Researcher: The target is a heme-binding protein from Gammaproteobacteria, and the binder is a 73-residue minibinder with three helices.

Target sequence: MAIEEVRYHVLEQDGRFEIRDYTAHVIAETLVQGRFEQVGNEAFPKLFRYISGDNRSRAKLAMTAPVVQQQAQGNWAVSFIMPATQSLETLPDPEDNKVVLRKVPARRMAAVRYPGFWDKKGYLRYKNELEAWIQAKGLATVGDPIWARYNSPFTPWFLRRNEILVPVEG

Starting binder: DSQEILWALYFAIAKGGNYEEMEEKFDKYQKKVKATIDAIEESDDEDKEEKIEELLEKEIIFLKKIFLKKINQ

This is the structural model for those sequences.
């Protein structure tokens, strides 16, 4: 049984780069302070507890891909994507007040896919490559870069799917 | 598939409260494997590409064995 992935339609592809239209979806999100490589350690347990029953209904929700991380006003926002069968109206309220449910509207994003360890150097390299590609295509960015991790922490580095996503004007 | 299994392993360890220790051990192990590959890349060995492929294949087999053991517990 495969893990559900966030849904999108590919508009353009150029090697490792794509332009994608993402569908609207719901996230469970927590804001954490810390360095890029440390925030997952704080965020994952909070989000894991929510999907494992730390909510008003004691409901268990399926894990999906990717887990996303984005800078938010000096903090890091880390999110699990909720199963597509769920909405804000059907999802149970979190028990932890640091976990917030939020609807993300449909949006266009430029993407680059890359393998490897989850370190800041890899993130910055592929972010810079993606931003250069966006600029060369004459596209305007409309949001901060998003770091997307498709795999569990126990996935060997050479099998990992990592992505940088940048919202662009459509 | 293998991602479903690897997430199930993560959740089982997280429920037990020692996920951070296990994640650190796994990361350290992977970095050692990567360092071995890098050393082969930097060598004068004419067979280095074949040796790297063989090492990575052995890693996949090893990890499958560990994952199957954990799932059957």
């Amino acid at each position: 049984m495969a893990i559900e992935e966030v849904r999108y339609h590919v508009l353009e592809q150029d090697g490792r780069f794509e332009i994608r239209d993402y569908t609207a979806h719901v996230i469970a999100e927590t804001l954490v302070q810390g360095r890029f490589e440390q925030v997952g350690n704080e965020a994952f347990p909070k989000l894991f507890r929510y999907i494992s029953g730390d909510n008003r209904s004691r409901a268990k929700l399926a894990m999906t891909a990717p887990v996303v991380q984005q800078q938010a006003q000096g903090n890091w926002a880390v999110s699990f994507i909720m199963p597509a069968t769920q909405s804000l109206e059907t999802l149970p309220d979190p028990e932890d007040n640091k976990v917030v449910l939020r609807k993300v509207p449909a949006r266009r994003m430029a993407a680059v896919r890359y393998p490897g360890f989850w370190d800041k150097k890899g993130y910055l390299r592929y972010k810079n490559e993606l931003e250069a590609w966006i600029q060369a295509k004459g596209l305007a960015t409309v949001g901060d870069p998003i770091w997307a991790r498709y795999n569990s922490p126990f996935t060997p580095w050479f099998l990992r799917r990592n992505e940088i996503l940048v919202p662009v004007e459509g | 598939d293998s991602q479903e299994i690897l997430w199930a392993l993560y959740f089982a360890i997280a429920k037990g409260g020692n996920y951070e220790e296990m994640e650190e051990k796994f990361d350290k192990y992977q970095k050692k494997v990567k360092a071995t590959i890098d050393a082969i890349e930097e060598s004068d060995d004419e067979d280095k590409e074949e040796k790297i492929e063989e090492l990575l294949e052995k890693e996949i087999i090893f990890l499958k064995k560990i994952f199957l053991k954990k799932i059957n517990q």

What is the site like?

Modeller: It centres on a target loop rich in aromatics and prolines, including Pro153, Phe154, Pro156, Trp157 and Phe158. The target's Phe117 and a helix bearing Asn41, Phe44 and Phe48 extend the surface. All structures and outcomes here are computed predictions, with no experiment to confirm them. Each binder mutant is compared with the parent, the best design so far, and replaces it only by ranking higher.

Researcher: What do L6F, E23L and L56K do? Binder Leu6, in helix 1, touches target Phe154 and Thr155. Glu23, in helix 2, meets target Pro153, and Leu56, in helix 3, meets target Trp157 and Phe158.

Modeller: Predicted binding is stronger, and this mutant becomes the parent. Phe6 also reaches target Pro156 and Leu159, Leu23 adds target Phe154, and Lys56 keeps the same partners. More hydrophobic surface against the loop probably helps, though no single mutation can take the credit.

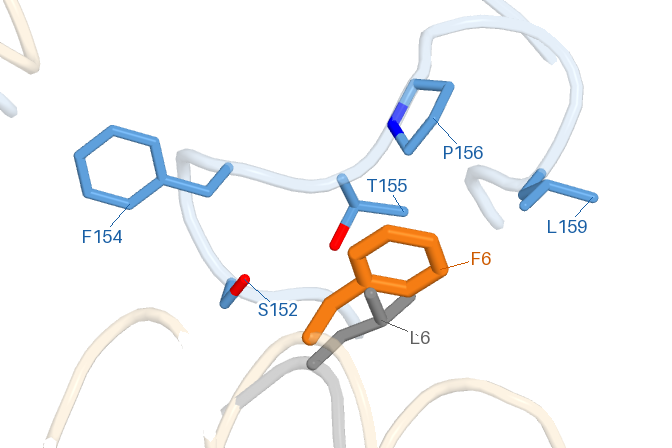
L6F beside target Phe154, Pro156 and Leu159, with the old side chain gray, the new one orange and target residues blue. Dashes in these pictures mark polar contacts in a single prediction; the text counts only contacts that most of the models share.

Researcher: What about Y10A with E20F? Tyr10, in helix 1, lies against target Phe48, Pro153 and Phe154, while Glu20, in helix 2, grazes target Pro45.

Modeller: The pair is predicted to stabilize the complex and is carried forward. Ala10 sits against target Phe44, Pro153 and Phe154, and Phe20 covers target Asn41 and Glu42. Binder Tyr19 gains target Phe44. A smaller residue may let the helices settle while the new ring widens the interface.

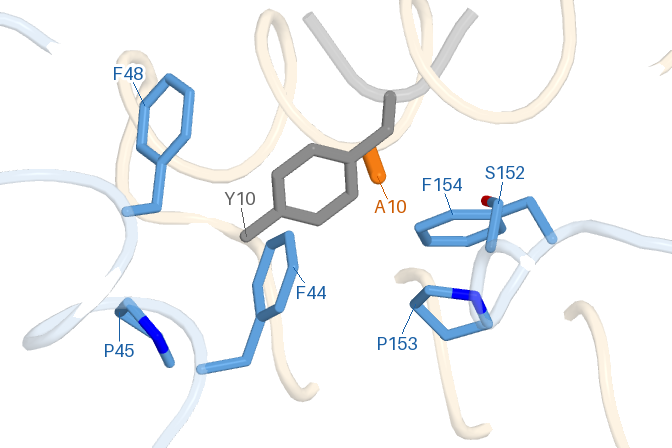
Y10A among target Phe44, Phe48, Pro153 and Phe154.

Researcher: And Q30A with K69D? Gln30, in helix 2, touches target Phe117, Pro156 and Trp157 and hydrogen-bonds to that tryptophan's backbone. Lys69, in helix 3, has no steady partner.

Modeller: This mutant ranks lower. Ala30 retains only target Phe117, and Asp69 stays out of steady contact, so the lost hydrogen bond and packing are the likely cause.

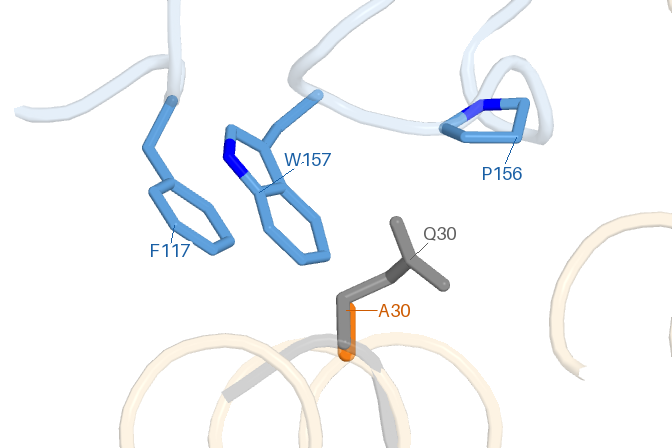
Q30A beside target Phe117, Pro156 and Trp157.

Researcher: How do F6M, F20Y and L63F fare? Phe6 spans target Phe154 to Pro156, Phe20 covers target Asn41 and Glu42, and Leu63, in helix 3, touches target Pro156.

Modeller: Predicted affinity is lower. Tyr20 keeps the same partners and Phe63 spreads along the loop, but Met6 and binder Phe67 both lose target Phe154. A ring at position 63 may be a poor substitute for one at position 6.

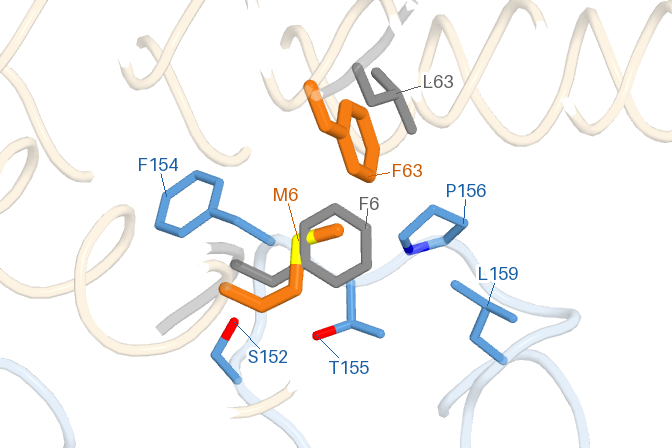
F6M and L63F around target Phe154, Thr155 and Pro156.

Researcher: Take F26L with I60M. Phe26, in helix 2, rests on target Phe154 and Thr155, and Ile60, in helix 3, on target Phe158 and Leu159.

Modeller: They are predicted to destabilize the complex. Met60 holds the same contacts, but Leu26 trades target Thr155 for Pro153. The binder shifts, losing hydrogen bonds to target Asn151 and Ser152. The ring at position 26 may help set the binder's placement.

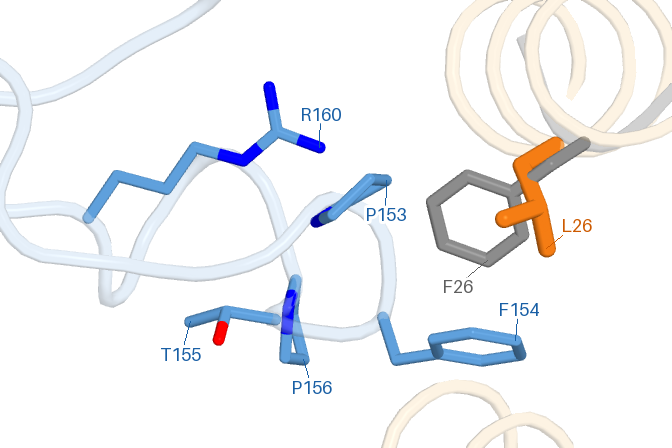
F26L beside target Pro153, Phe154 and Thr155.

Researcher: What of K56R and L63M? In the parent, Lys56 touches target Phe158 and Leu63 touches target Pro156.

Modeller: Predicted binding is essentially unchanged, so the parent stays. Arg56 still meets target Phe158, while Met63 moves to target Phe154. These positions seem to tolerate side chains of similar character.

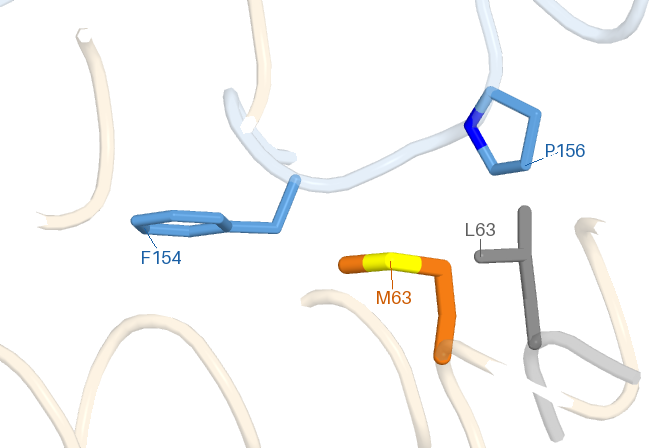
L63M near target Phe154 and Pro156.

Researcher: Consider A10G with F11I, both in helix 1. Ala10 nestles against target Phe44, Pro153 and Phe154, and Phe11 against target Phe48 and Met63.

Modeller: Predicted binding is weaker. Gly10 only brushes target Phe154, and Ile11 loses target Met63. Both remove packing surface, and glycine may also loosen the helix, so position 10 probably benefits from at least a methyl group.

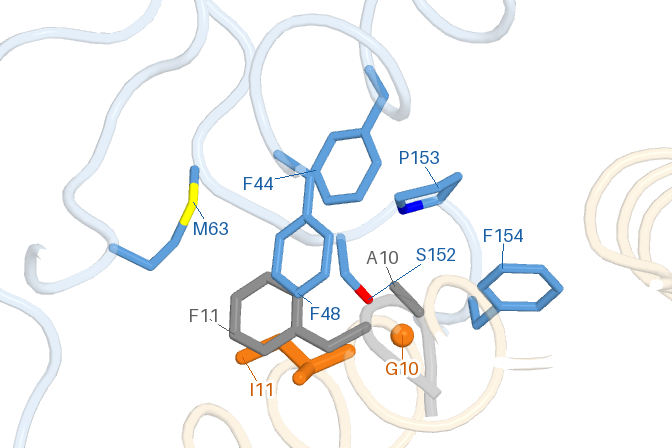
A10G and F11I with target Phe44, Phe48, Met63 and Phe154.

Researcher: What happens with F6I, W7Q and F67I? Phe6 and, from helix 3, Phe67 both touch target Phe154. Trp7, in helix 1, reaches target Ile3, Phe44, Met63 and Asn151 to Pro153.

Modeller: The mutant ranks lower. The binder moves, Ile6 keeps only target Pro156, Gln7 skims target Asn151 and Thr155, and Ile67 has no steady contact. The smaller side chains probably cannot cover the surface that the aromatics do.

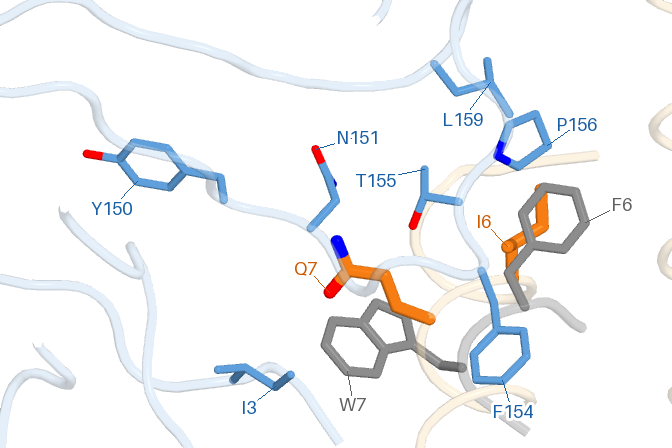
W7Q and F6I near target Asn151, Thr155 and Pro156, with the old binder laid onto the new pose.

Researcher: And F6R with D27M? Besides its ring contacts, Phe6 makes a backbone hydrogen bond to target Ser152. Asp27, in helix 2, only grazes target Phe117.

Modeller: Predicted affinity drops. The pose changes, leaving Arg6 without a steady partner and Met27 just within reach of target Asn41. A charged side chain likely suits this hydrophobic part of the loop poorly.

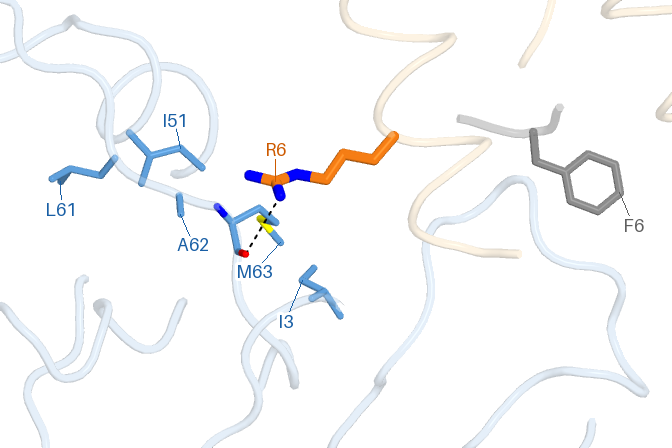
F6R with target Ile3, Ile51 and Met63, the old binder superimposed on the new pose.

Researcher: How about E4T, F6Y and F26L? Glu4, in helix 1, touches target Met1 and hydrogen-bonds to its backbone. Phe6 and Phe26 share target Phe154 and Thr155.

Modeller: This set is predicted to destabilize the complex. Thr4 keeps only the hydrogen bond, Tyr6 loses target Pro156 and the Ser152 bond, and Leu26 again gives up target Thr155. The added hydroxyl may fit badly, but F26L appears in another lower-ranking mutant and could be responsible.

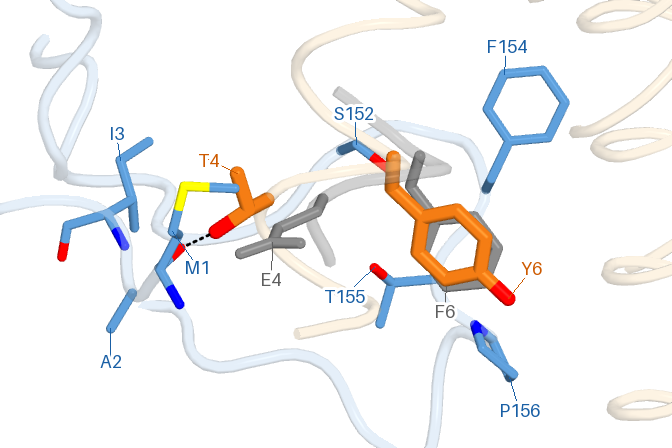
F6Y and E4T with target Met1, Ser152, Phe154 and Thr155.

Researcher: What do A14L and F26M give? Ala14, in helix 1, faces target Phe48, and Phe26 lies on target Phe154 and Thr155.

Modeller: Predicted binding is much weaker. Leu14 meets target Phe44 and Pro45 instead, and Met26 exchanges target Thr155 for Pro153. Binder Val33 and Ile37 lose target Trp157. Extra bulk at position 14, the missing ring, or both may disturb packing further along.

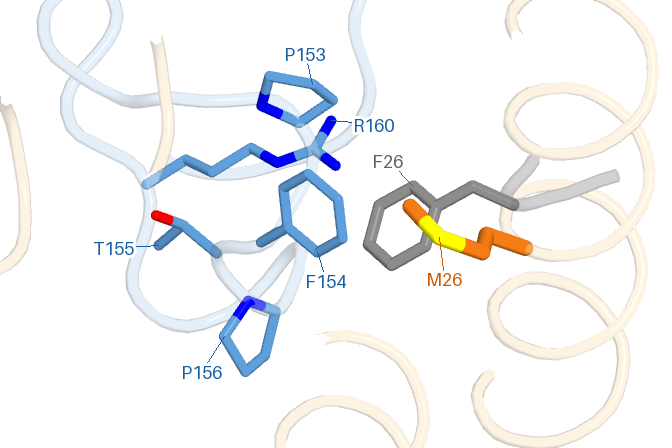
F26M beside target Pro153, Phe154 and Thr155.

Researcher: Suppose F26M comes with F20M and V33I, all in helix 2. Phe26 has those same loop contacts, Phe20 covers target Asn41 and Glu42, and Val33 touches target Trp157.

Modeller: That mutant ranks far lower. Met26 again loses target Thr155, Met20 keeps only target Asn41, and Ile33 has no steady contact. The binder shifts and loses its bonds to target Asn151 and Ser152. This fits a positioning role for Phe26, without isolating it.

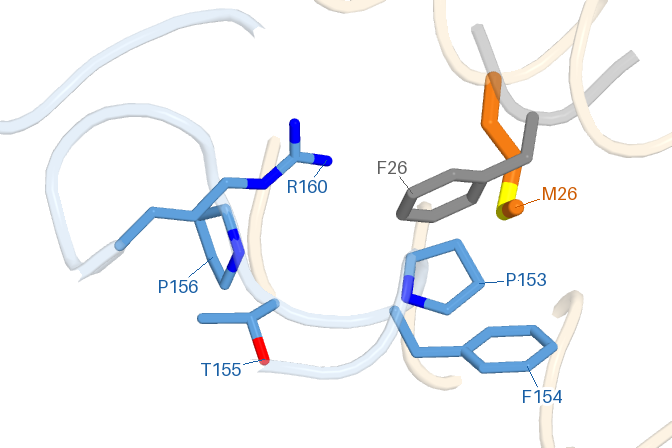
F26M against the target loop from Pro153 to Pro156.

Researcher: What about Q3S, K15V and Q30V? In helix 1, Gln3 hydrogen-bonds to target Asn151 and Lys15 leans on target Phe48. Gln30 bonds to the backbone of target Trp157.

Modeller: Predicted affinity is far lower. Ser3 preserves its bond, but Val15 loses steady contact and Val30 retains only target Phe117. Valine's side chain cannot hydrogen-bond, and its branching is unfavorable in helices; both may contribute.

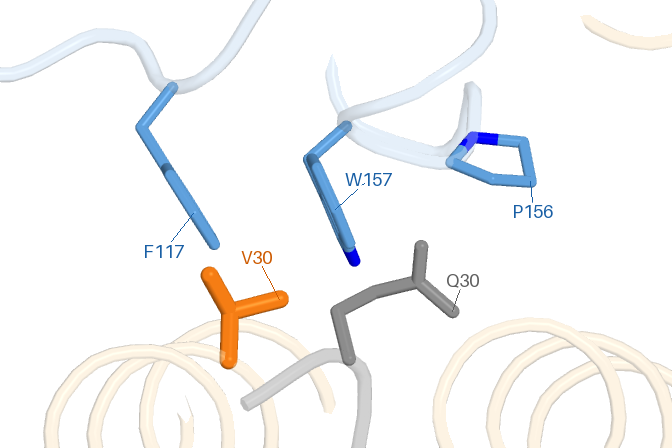
Q30V beside target Phe117, Pro156 and Trp157.

Researcher: And L9R, Q30I and E59F? Leu9, in helix 1, touches target Phe154, Gln30 meets target Phe117, Pro156 and Trp157, and Glu59, in helix 3, brushes target Phe158.

Modeller: They are predicted to destabilize the complex greatly. Ile30 keeps the packing partners but lacks the hydrogen bond, and Arg9 and binder Phe6 lose target Phe154. Phe59 gains packing with target Pro156 and Phe158, apparently too little to compensate.

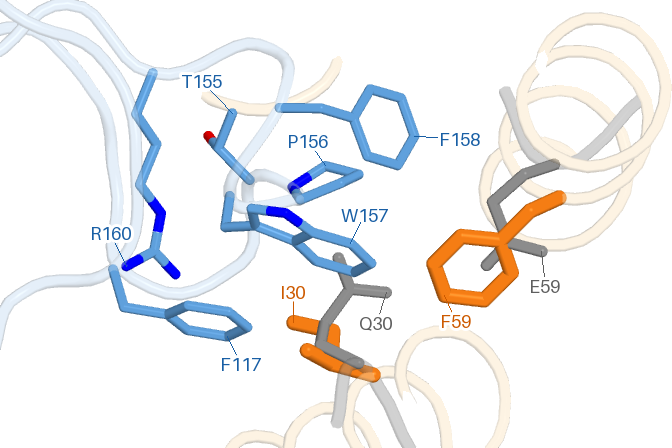
Q30I and E59F with target Phe117, Pro156, Trp157 and Phe158.

Researcher: How do Q3A, E4Y and F6W compare? The parent's residues there hydrogen-bond to target Asn151, Met1 and Ser152, respectively.

Modeller: Predicted binding is weaker. The binder repositions and those bonds vanish. Ala3 touches target Ile3, Tyr4 target Met63, and Trp6 only target Ser152. Tryptophan may be too large here, although the lost polar contacts could matter as much.

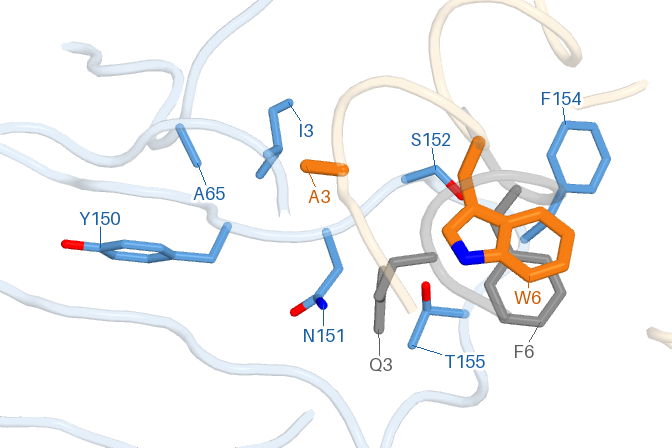
F6W and Q3A near target Ile3, Asn151 and Ser152, with the old binder laid onto the new pose.

Researcher: Take K15L with Y19L. Lys15 touches target Phe48, while Tyr19, in helix 2, bridges target Asn41, Phe44, Pro45 and Phe154.

Modeller: The mutant ranks much lower. Leu15 merely skims target Arg49 and Ser52, and Leu19 keeps only target Pro45 and Phe154. Leucine probably lacks the reach to span the target's helix and loop as fully.

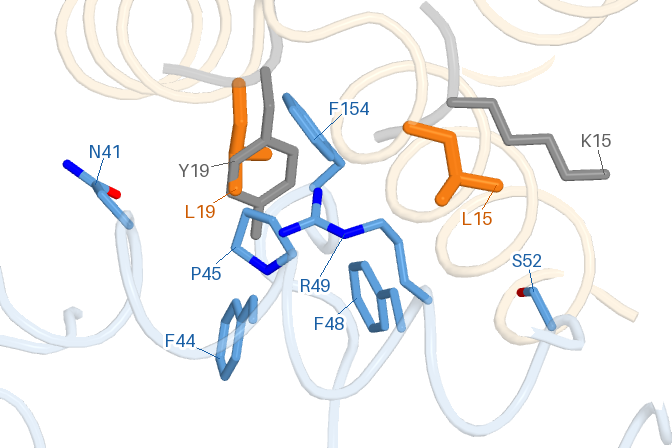
Y19L and K15L with target Asn41, Phe44, Pro45, Phe48 and Phe154.

Researcher: What about Q3E, F26I and F67I? Gln3 bonds to target Asn151, Phe26 touches target Phe154 and Thr155, and Phe67 also meets target Phe154.

Modeller: Predicted affinity is much lower. Glu3 adds hydrogen bonds to target Thr155 and the Ser152 backbone, but Ile26 keeps only target Phe154 and Ile67 loses steady contact. The extra bonds apparently cannot offset the lost aromatic packing.

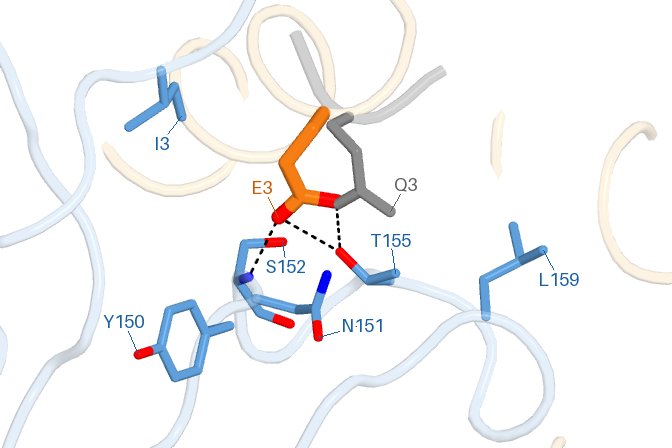
Q3E beside target Asn151, Ser152 and Thr155.

Researcher: Which design is best overall?

Modeller: The one carrying L6F, Y10A, E20F, E23L and L56K, which ranks far higher than the start.

Its sequence: DSQEIFWALAFAIAKGGNYFEMLEKFDKYQKKVKATIDAIEESDDEDKEEKIEELKEKEIIFLKKIFLKKINQ

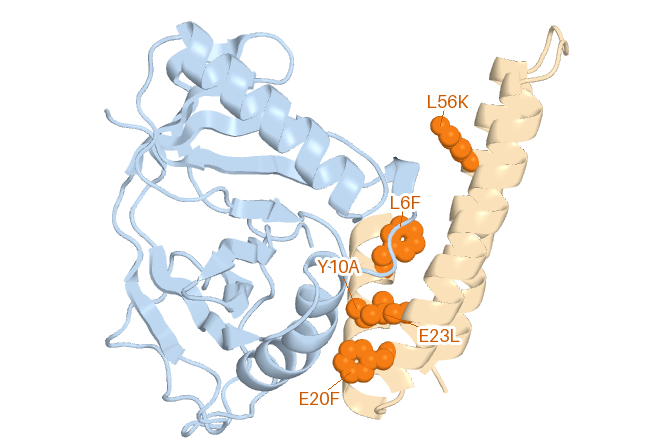
The whole final complex, with the target pale blue, the binder pale orange and side chains that differ from the start as orange spheres.

Researcher: So what does this target want from a binder?

Modeller: The mutations come in groups, so individual preferences are inferences. The predictions favor a hydrophobic enclosure for target Phe154, with phenylalanine at binder positions 6, 26 and 67, leucine at 9 and 23, and a small alanine at 10. They favor binder aromatics Trp7, Phe11, Tyr19 and Phe20 along the target's helix and neighboring surface, with Ala14 and Lys15 against target Phe48. At position 30 they favor glutamine, which both packs and hydrogen-bonds to the backbone of target Trp157. Binder positions 56 and 63 appear to accept conservative changes.

The predictions argue against replacing the interface rings with aliphatic side chains, putting arginine at 6 or 9, shrinking 10 to glycine or enlarging 14. Even tyrosine and tryptophan at 6 occur only in lower-ranking mutants. Above all, they favor preserving the aromatic packing and the Gln30 hydrogen bond over adding contacts at the edge.